Q: The target is a DUF2764 domain-containing protein, or one domain of it: MGEFYPYLIASLPTLHFGMKPPFSFEQFLETCHRLIPEKDFQILRNLPRPENYSEEGRKHRFVERWIKFDTTLRNETARMRAGRRHIEAAPYLRPDTYTGPSLAPVVSAATMSPSLLDGEKVLDETRWKMLDELAIAHYFDLDALITYAYKLLILHRWERIRSADASLLLREALEQEAV

The starting design is a 65-residue minibinder: MSSDEVLAVIRRFLRENPDASESELLRFAKEQGISAEEAILASELSPDDPEGELIAAIAESFESQ

Backbone model:
Amino acid sequence: MGEFYPYLIASLPTLHFGMKPPFSFEQFLETCHRLIPEKDFQILRNLPRPENYSEEGRKHRFVERWIKFDTTLRNETARMRAGRRHIEAAPYLRPDTYTGPSLAPVVSAATMSPSLLDGEKVLDETRWKMLDELAIAHYFDLDALITYAYKLLILHRWERIRSADASLLLREALEQEAV
Amino acid sequence: MSSDEVLAVIRRFLRENPDASESELLRFAKEQGISAEEAILASELSPDDPEGELIAAIAESFESQ
Repeated sequence: MGEFYPYLIASLPTLHFGMKPPFSFEQFLETCHRLIPEKDFQILRNLPRPENYSEEGRKHRFVERWIKFDTTLRNETARMRAGRRHIEAAPYLRPDTYTGPSLAPVVSAATMSPSLLDGEKVLDETRWKMLDELAIAHYFDLDALITYAYKLLILHRWERIRSADASLLLREALEQEAV
Repeated sequence: MSSDEVLAVIRRFLRENPDASESELLRFAKEQGISAEEAILASELSPDDPEGELIAAIAESFESQ
């Protein structure tokens, strides 16, 4: 059996931007580990995050397309921020080979947003849409699982952000109780 | 406070206090008038993120203003 996982993928909750994540990333990985070959599981387990996009090693072709897009999105954000402070951007840019449509308009919209939160939401919505575009014609294969994984990471990021006030209030209450 | 200022303030705190807990970060953010949500968002940029050095340079540019 190759890289076709219709039963696993059909069993996963559909993800929508802005929803509460249905389970932890670790639970997602545990489910996949039981149901897909070890070779493919290692790709999911070792999906690159921004801090290690440049690490050496063989990358899956779909993951490489994602890194090219996200690197360019981050470079455009850096250019915009550097420009506003009259700082040369070039030392802070990662090499990129992205050949898609310019991302400058969406980065401009994000950096002109009223708040850091609103701007980052625009960027993560753009990431979500790109994941959908990259996954076209990838319905039940490993690329569909990679797409799901990166979307789940986005959902967990926003869940952590949304829960920050509640965490602070709880910590303050516990500190008062301990006195 | 602008988006760039929030990033600069939070990332400077983390650079100066590498062992700071989330509790300490959120308390610092409250003292600066930065929401808990913005503090968590700003803190998720890793020091190893390619943009992290730019944000440090931006933070230094605010100090010299």

Where do they meet?

A: The binder's four helices cover a mostly helical site. The target offers many arginines, including R81, R85, R157 and R160, and nonpolar surface at A78, A82, Y92, L116, L117 and I161. All structures and binding effects here are computed rather than measured.

Q: Binder S2 has no steady contact, and S23 grazes target R171. Is S2D/S23E a tighter or looser binder than the start?

A: Tighter, by prediction, so it becomes the incumbent, the design that mutants are built on and compared with. D2 forms a salt bridge with target R85, while E23 rests against R171, near the like-charged E175. Acids plausibly suit these arginines, though neither mutation is tested alone.

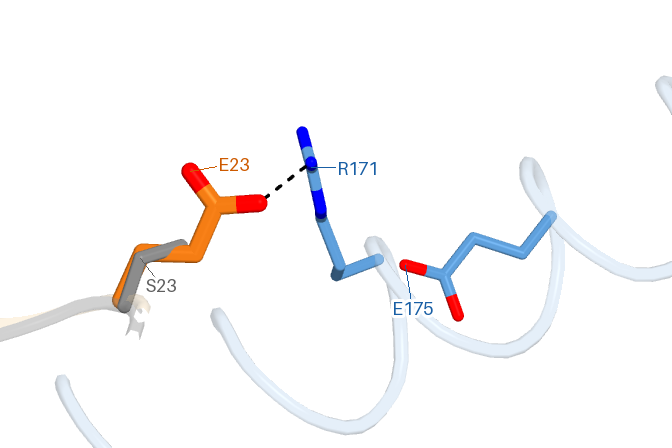
S23E beside target R171 and E175, with the old side chain gray, the new one orange and target residues blue. Only one of the repeated predictions is pictured each time, with dashes for its possible hydrogen bonds; some don't hold up in repeat predictions, and the text doesn't count them.

Q: Binder S3 touches target L116 and hydrogen-bonds to its backbone, and E38 lies against L117. Does S3P/E38S make the association less stable?

A: Yes, far less stable in the prediction. No reliable pose emerges, so new contacts cannot be read. Proline lacks serine's hydroxyl and backbone NH, which may cost the hydrogen bond.

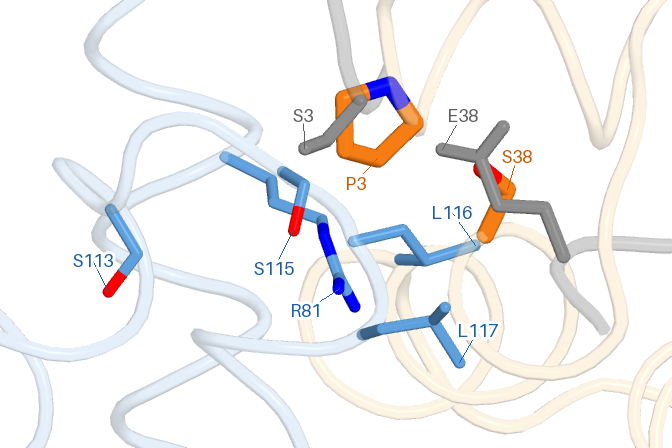
S3P/E38S laid onto the earlier design's pose, with target R81, S115, L116 and L117.

Q: Binder E5 brushes target R85, and E53 leans on Y92. Is binding preserved, improved or reduced following E5D/E53D?

A: Predicted binding is reduced. D53 still meets target Y92, and D5 pairs with R85 as binder D4 loses that pairing. The new bridge may merely replace an old one, but the contacts do not clearly explain the drop.

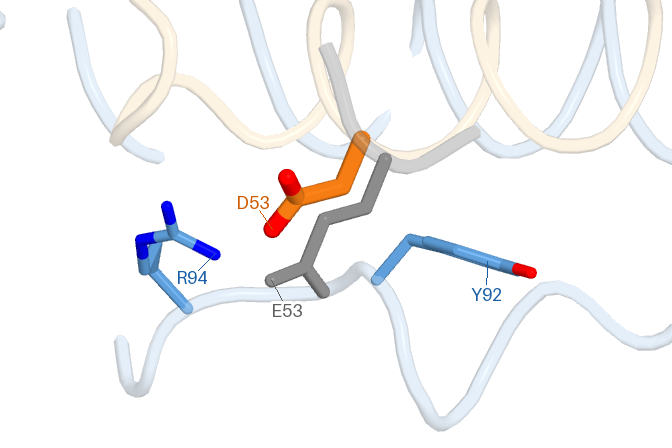
E53D with target Y92 and R94.

Q: Binder E44, in helix 3, bridges to target R157 and R160, and E53 meets Y92. Will the target be bound less tightly after E44P/E53G?

A: Yes, less tightly, as modelled. P44 has no steady partner, and G53 hardly reaches target Y92. Lost charge pairing and the poor fit of proline and glycine within helices could both contribute.

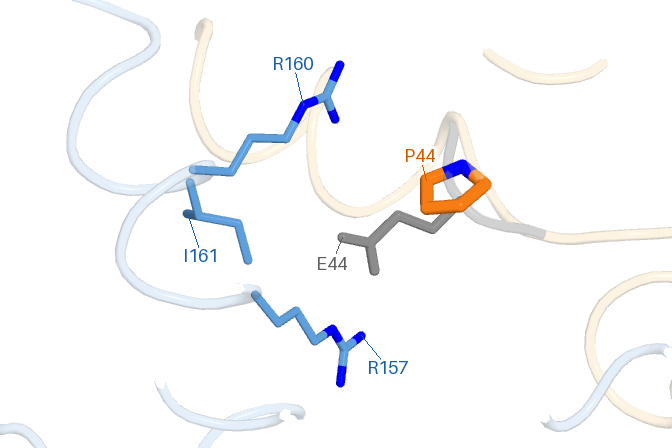
E44P with target R157, R160 and I161.

Q: Binder S43 makes no lasting contact, while E53 touches target Y92. Is it true, as my colleague thinks, that S43Q/E53K binds more poorly?

A: No, it is predicted to bind more strongly and becomes the incumbent. Q43 hydrogen-bonds to target R160, which now pairs with binder E22 instead of E44. K53 keeps the contact with target Y92. Glutamine's longer reach may help, though the mutations share the credit.

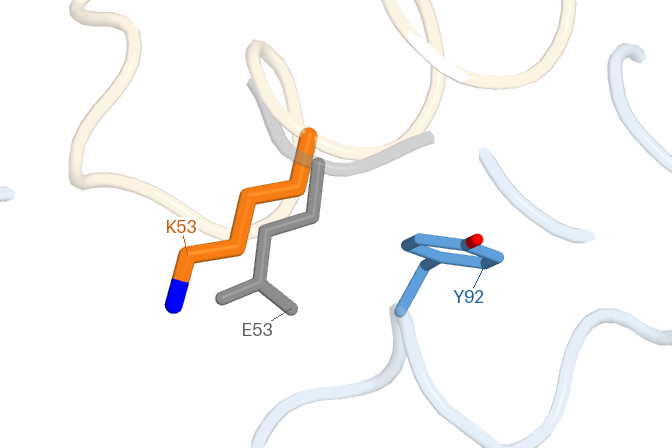
E53K beside target Y92.

Q: Binder D2 pairs with target R85, and Q43 with R160. Does D2S/Q43K weaken binding?

A: Yes, computed binding weakens. S2 only skims target R85, K43 finds no steady partner, and binder E22 loses its bridge to target R160. Removing an acid and adding a base probably suits this arginine-rich surface poorly.

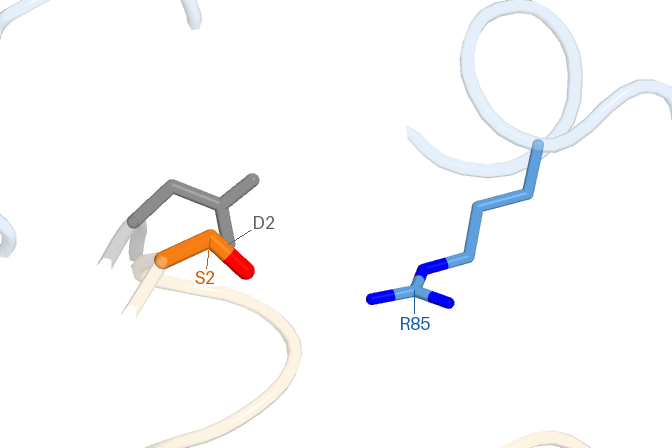
D2S beside target R85.

Q: Binder E37 lies against target L117 and I161, and I58 against R85 and I87. Is E37F/I58H tighter or looser than the incumbent?

A: Much looser, by prediction, and the pose shifts. F37 retains its neighbours and adds target R162, but H58 only grazes Y92, and binder D2 loses its bridge. Either a bulky ring at 37 or lost aliphatic packing at 58 could unseat the binder.

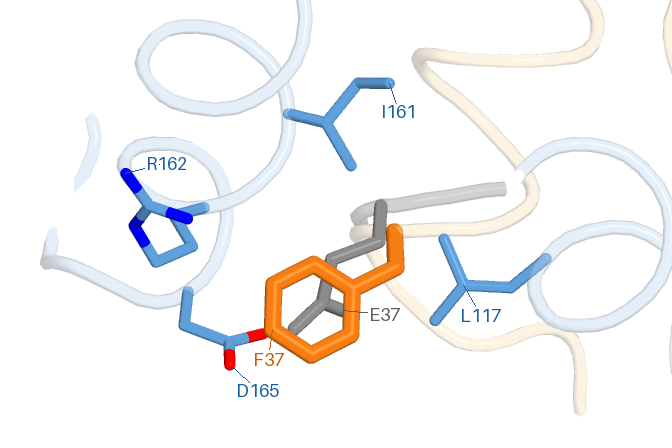
E37F with target L117, I161, R162 and D165.

Q: Binder A36 sits against target A164 and D165, and E44 bridges to R157. Does A36V/E44K destabilize the association?

A: Yes, predicted stability falls sharply. V36 keeps the same partners, but K44 puts positive charge near target R160, and binder Q43 loses its hydrogen bond there. Repulsion is a likely cause, although valine's bulk cannot be excluded.

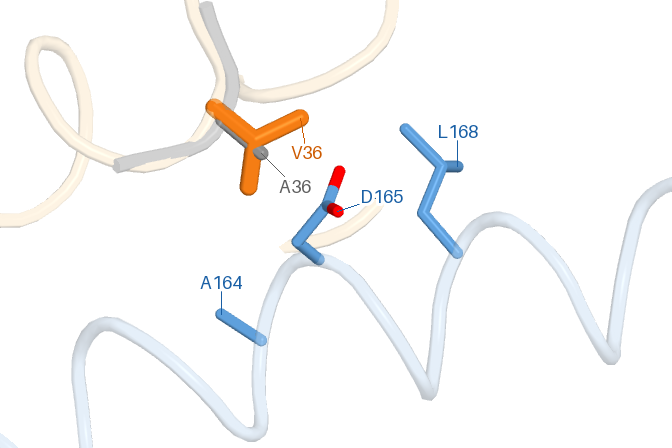
A36V with target A164, D165 and L168.

Q: Binder D4 bridges to target R81, R84 and R85, while L54, in helix 4, nestles against A78, A82 and Y92. Does D4N/L54V preserve, improve or reduce binding?

A: Modelled binding is preserved, and the incumbent stays. N4 hydrogen-bonds to target R81, and V54 keeps leucine's partners while adding R81. Binder D2 picks up target R84, perhaps offsetting the lost charge.

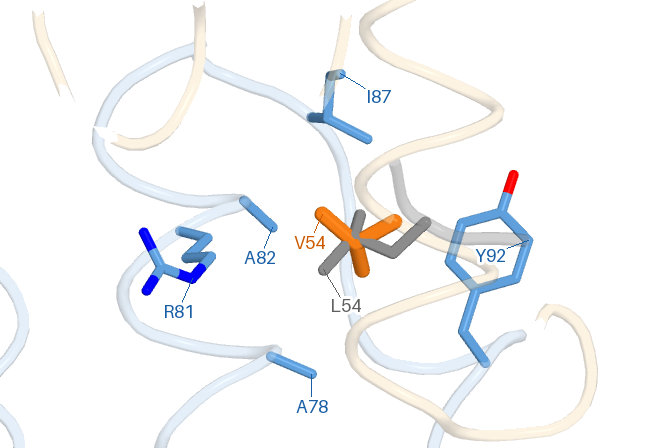
L54V with target A78, R81, A82, I87 and Y92.

Q: Binder E51 pairs with target R74 and R94, and L54 covers A78, A82 and Y92. Will the target be held less tightly after E51D/L54D?

A: Yes, far less tightly in the prediction. Neither aspartate holds a contact, the pose moves, and binder D2 and D4 lose salt bridges. A charge probably fits badly on the nonpolar patch, and the shorter acid at 51 may lack reach.

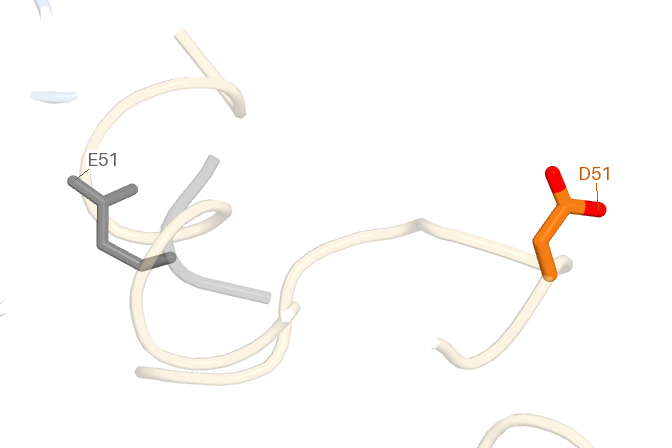
E51D with the old binder laid onto the new pose and no target residue close enough to draw.

Q: Binder R27 bridges to target E175, and S61 has no steady contact. My colleague expects R27F/S61M to bind more poorly. Is that so?

A: No, predicted binding is comparable, so the incumbent stays. F27 only brushes target R171 and E175, while M61 settles against R85 and I87. Either the bridge is dispensable or the new packing compensates.

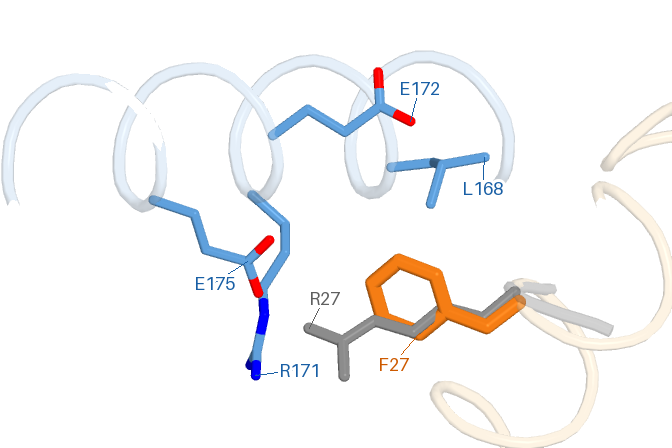
R27F with target L168, R171, E172 and E175.

Q: Binder I40 touches target R160, I161 and A164, and F62 rests on R85. Does I40A/F62L weaken binding?

A: No, computed binding looks unaffected, and the incumbent is kept. A40 retains only target I161, and L62 scarcely reaches R85. Neither larger side chain seems essential, though binder E44 regains its bridge to target R160 and may compensate.

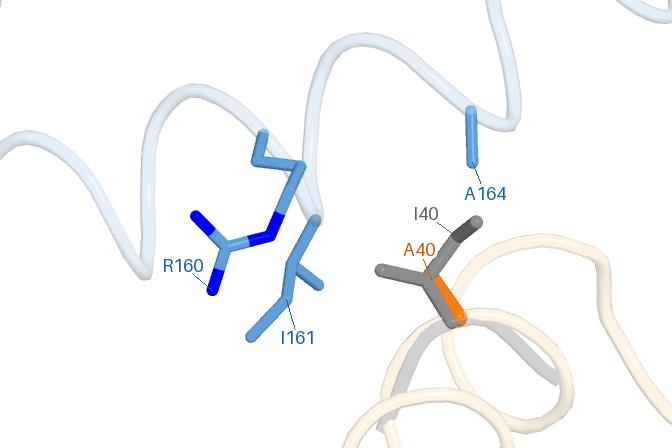
I40A with target R160, I161 and A164.

Q: Binder R27 pairs with target E175, and E38 now lies against L116. Is R27H/E38Y a tighter or looser binder?

A: Far looser, as modelled. H27 has no steady contact, while Y38 touches target L116 and L117 and hydrogen-bonds to the L116 backbone. These contacts do not explain so large a loss. The earlier tolerance of R27F casts some suspicion on tyrosine, without isolating it.

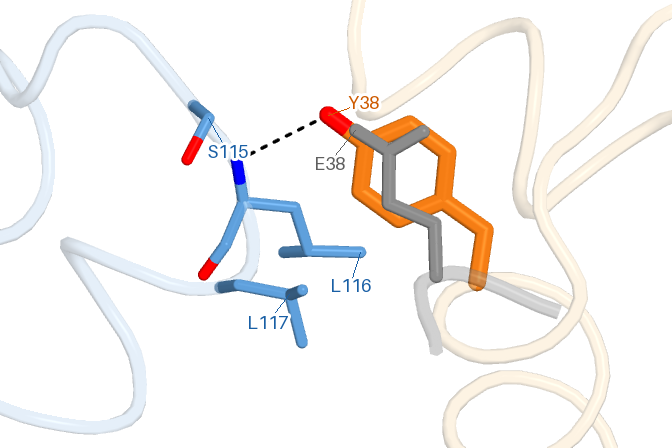
E38Y with target S115, L116 and L117.

Q: Binder L7 touches target L116, and L54 sits on A78, A82 and Y92. Does L7I/L54H make the complex less stable?

A: Yes, it is predicted to be much less stable. I7 still meets target L116, but H54 leaves its patch and hydrogen-bonds to R94 in a shifted pose. Polar histidine, like aspartate, seems a poor substitute where leucine or valine fits.

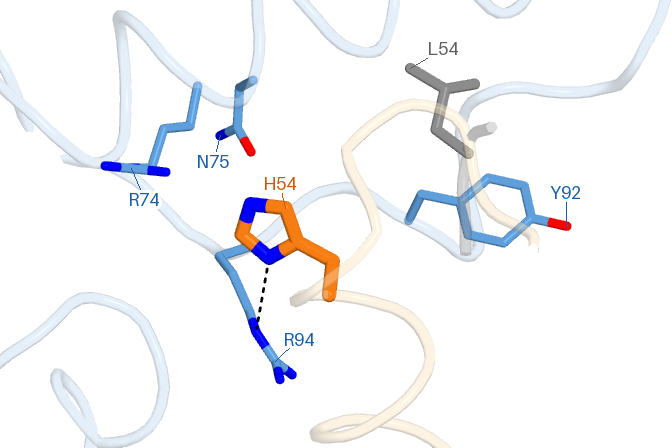
L54H with target R74, N75, Y92 and R94, the old binder laid onto the new pose.

Q: Binder E23 now bridges to target R171 near E175, and F62 rests on R85. Is binding preserved, improved or reduced following E23S/F62L?

A: Preserved, by prediction, leaving the incumbent in place. S23 only grazes target R171 and E175, and L62 skims R85. Glutamate's attraction and repulsion may roughly cancel here, hinting that S2D mattered more in the first mutant.

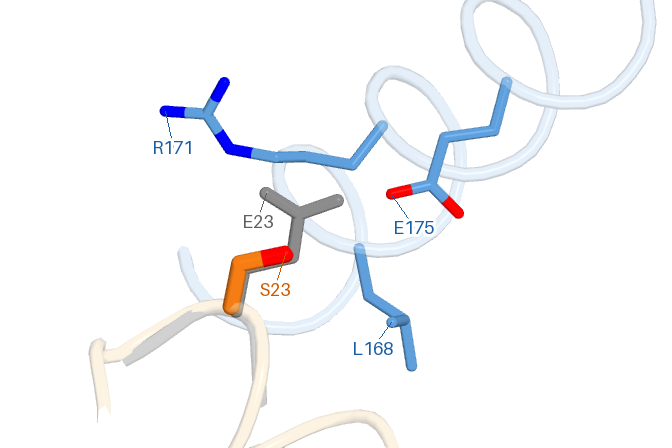
E23S with target L168, R171 and E175.

Q: Which design is best overall?

A: The one carrying S2D/S23E/S43Q/E53K, with a confidently modelled interface and far better predicted binding than the start: MDSDEVLAVIRRFLRENPDASEEELLRFAKEQGISAEEAILAQELSPDDPEGKLIAAIAESFESQ

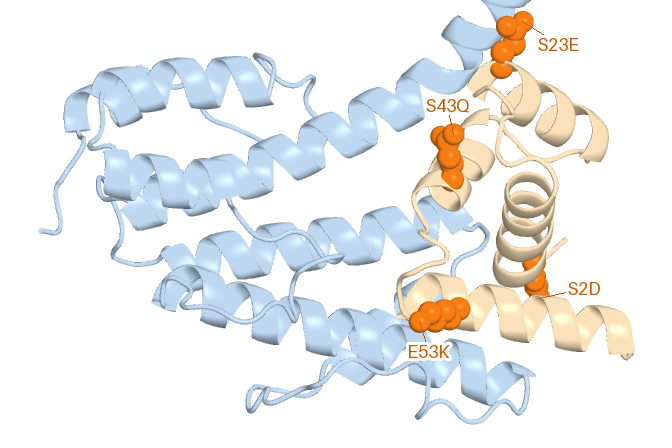
The final complex, with the target pale blue, the binder pale orange and side chains that differ from the start as orange spheres.

Q: What does this target want from a binder?

A: The predictions favor nonpolar packing flanked by partners for its arginines. On the binder, that means an aliphatic side chain at 54 against target A78, A82 and Y92, and probably another at 58. They favor acids at binder 2, 44 and 51, facing target R85, R157 and the R74 and R94 pair, respectively, and glutamine at 43 to reach R160. Keeping binder S3 and E38 beside target L116 also looks prudent. Binder 4, 23, 40, 61 and 62 appear more forgiving, and 53 accepts lysine.

The predictions disfavor polar residues at binder 54, lysine at 43 or 44, proline in the contacting helices, and possibly aromatic rings at 37 or 38. Because the mutations come in pairs, each single-position preference remains an inference.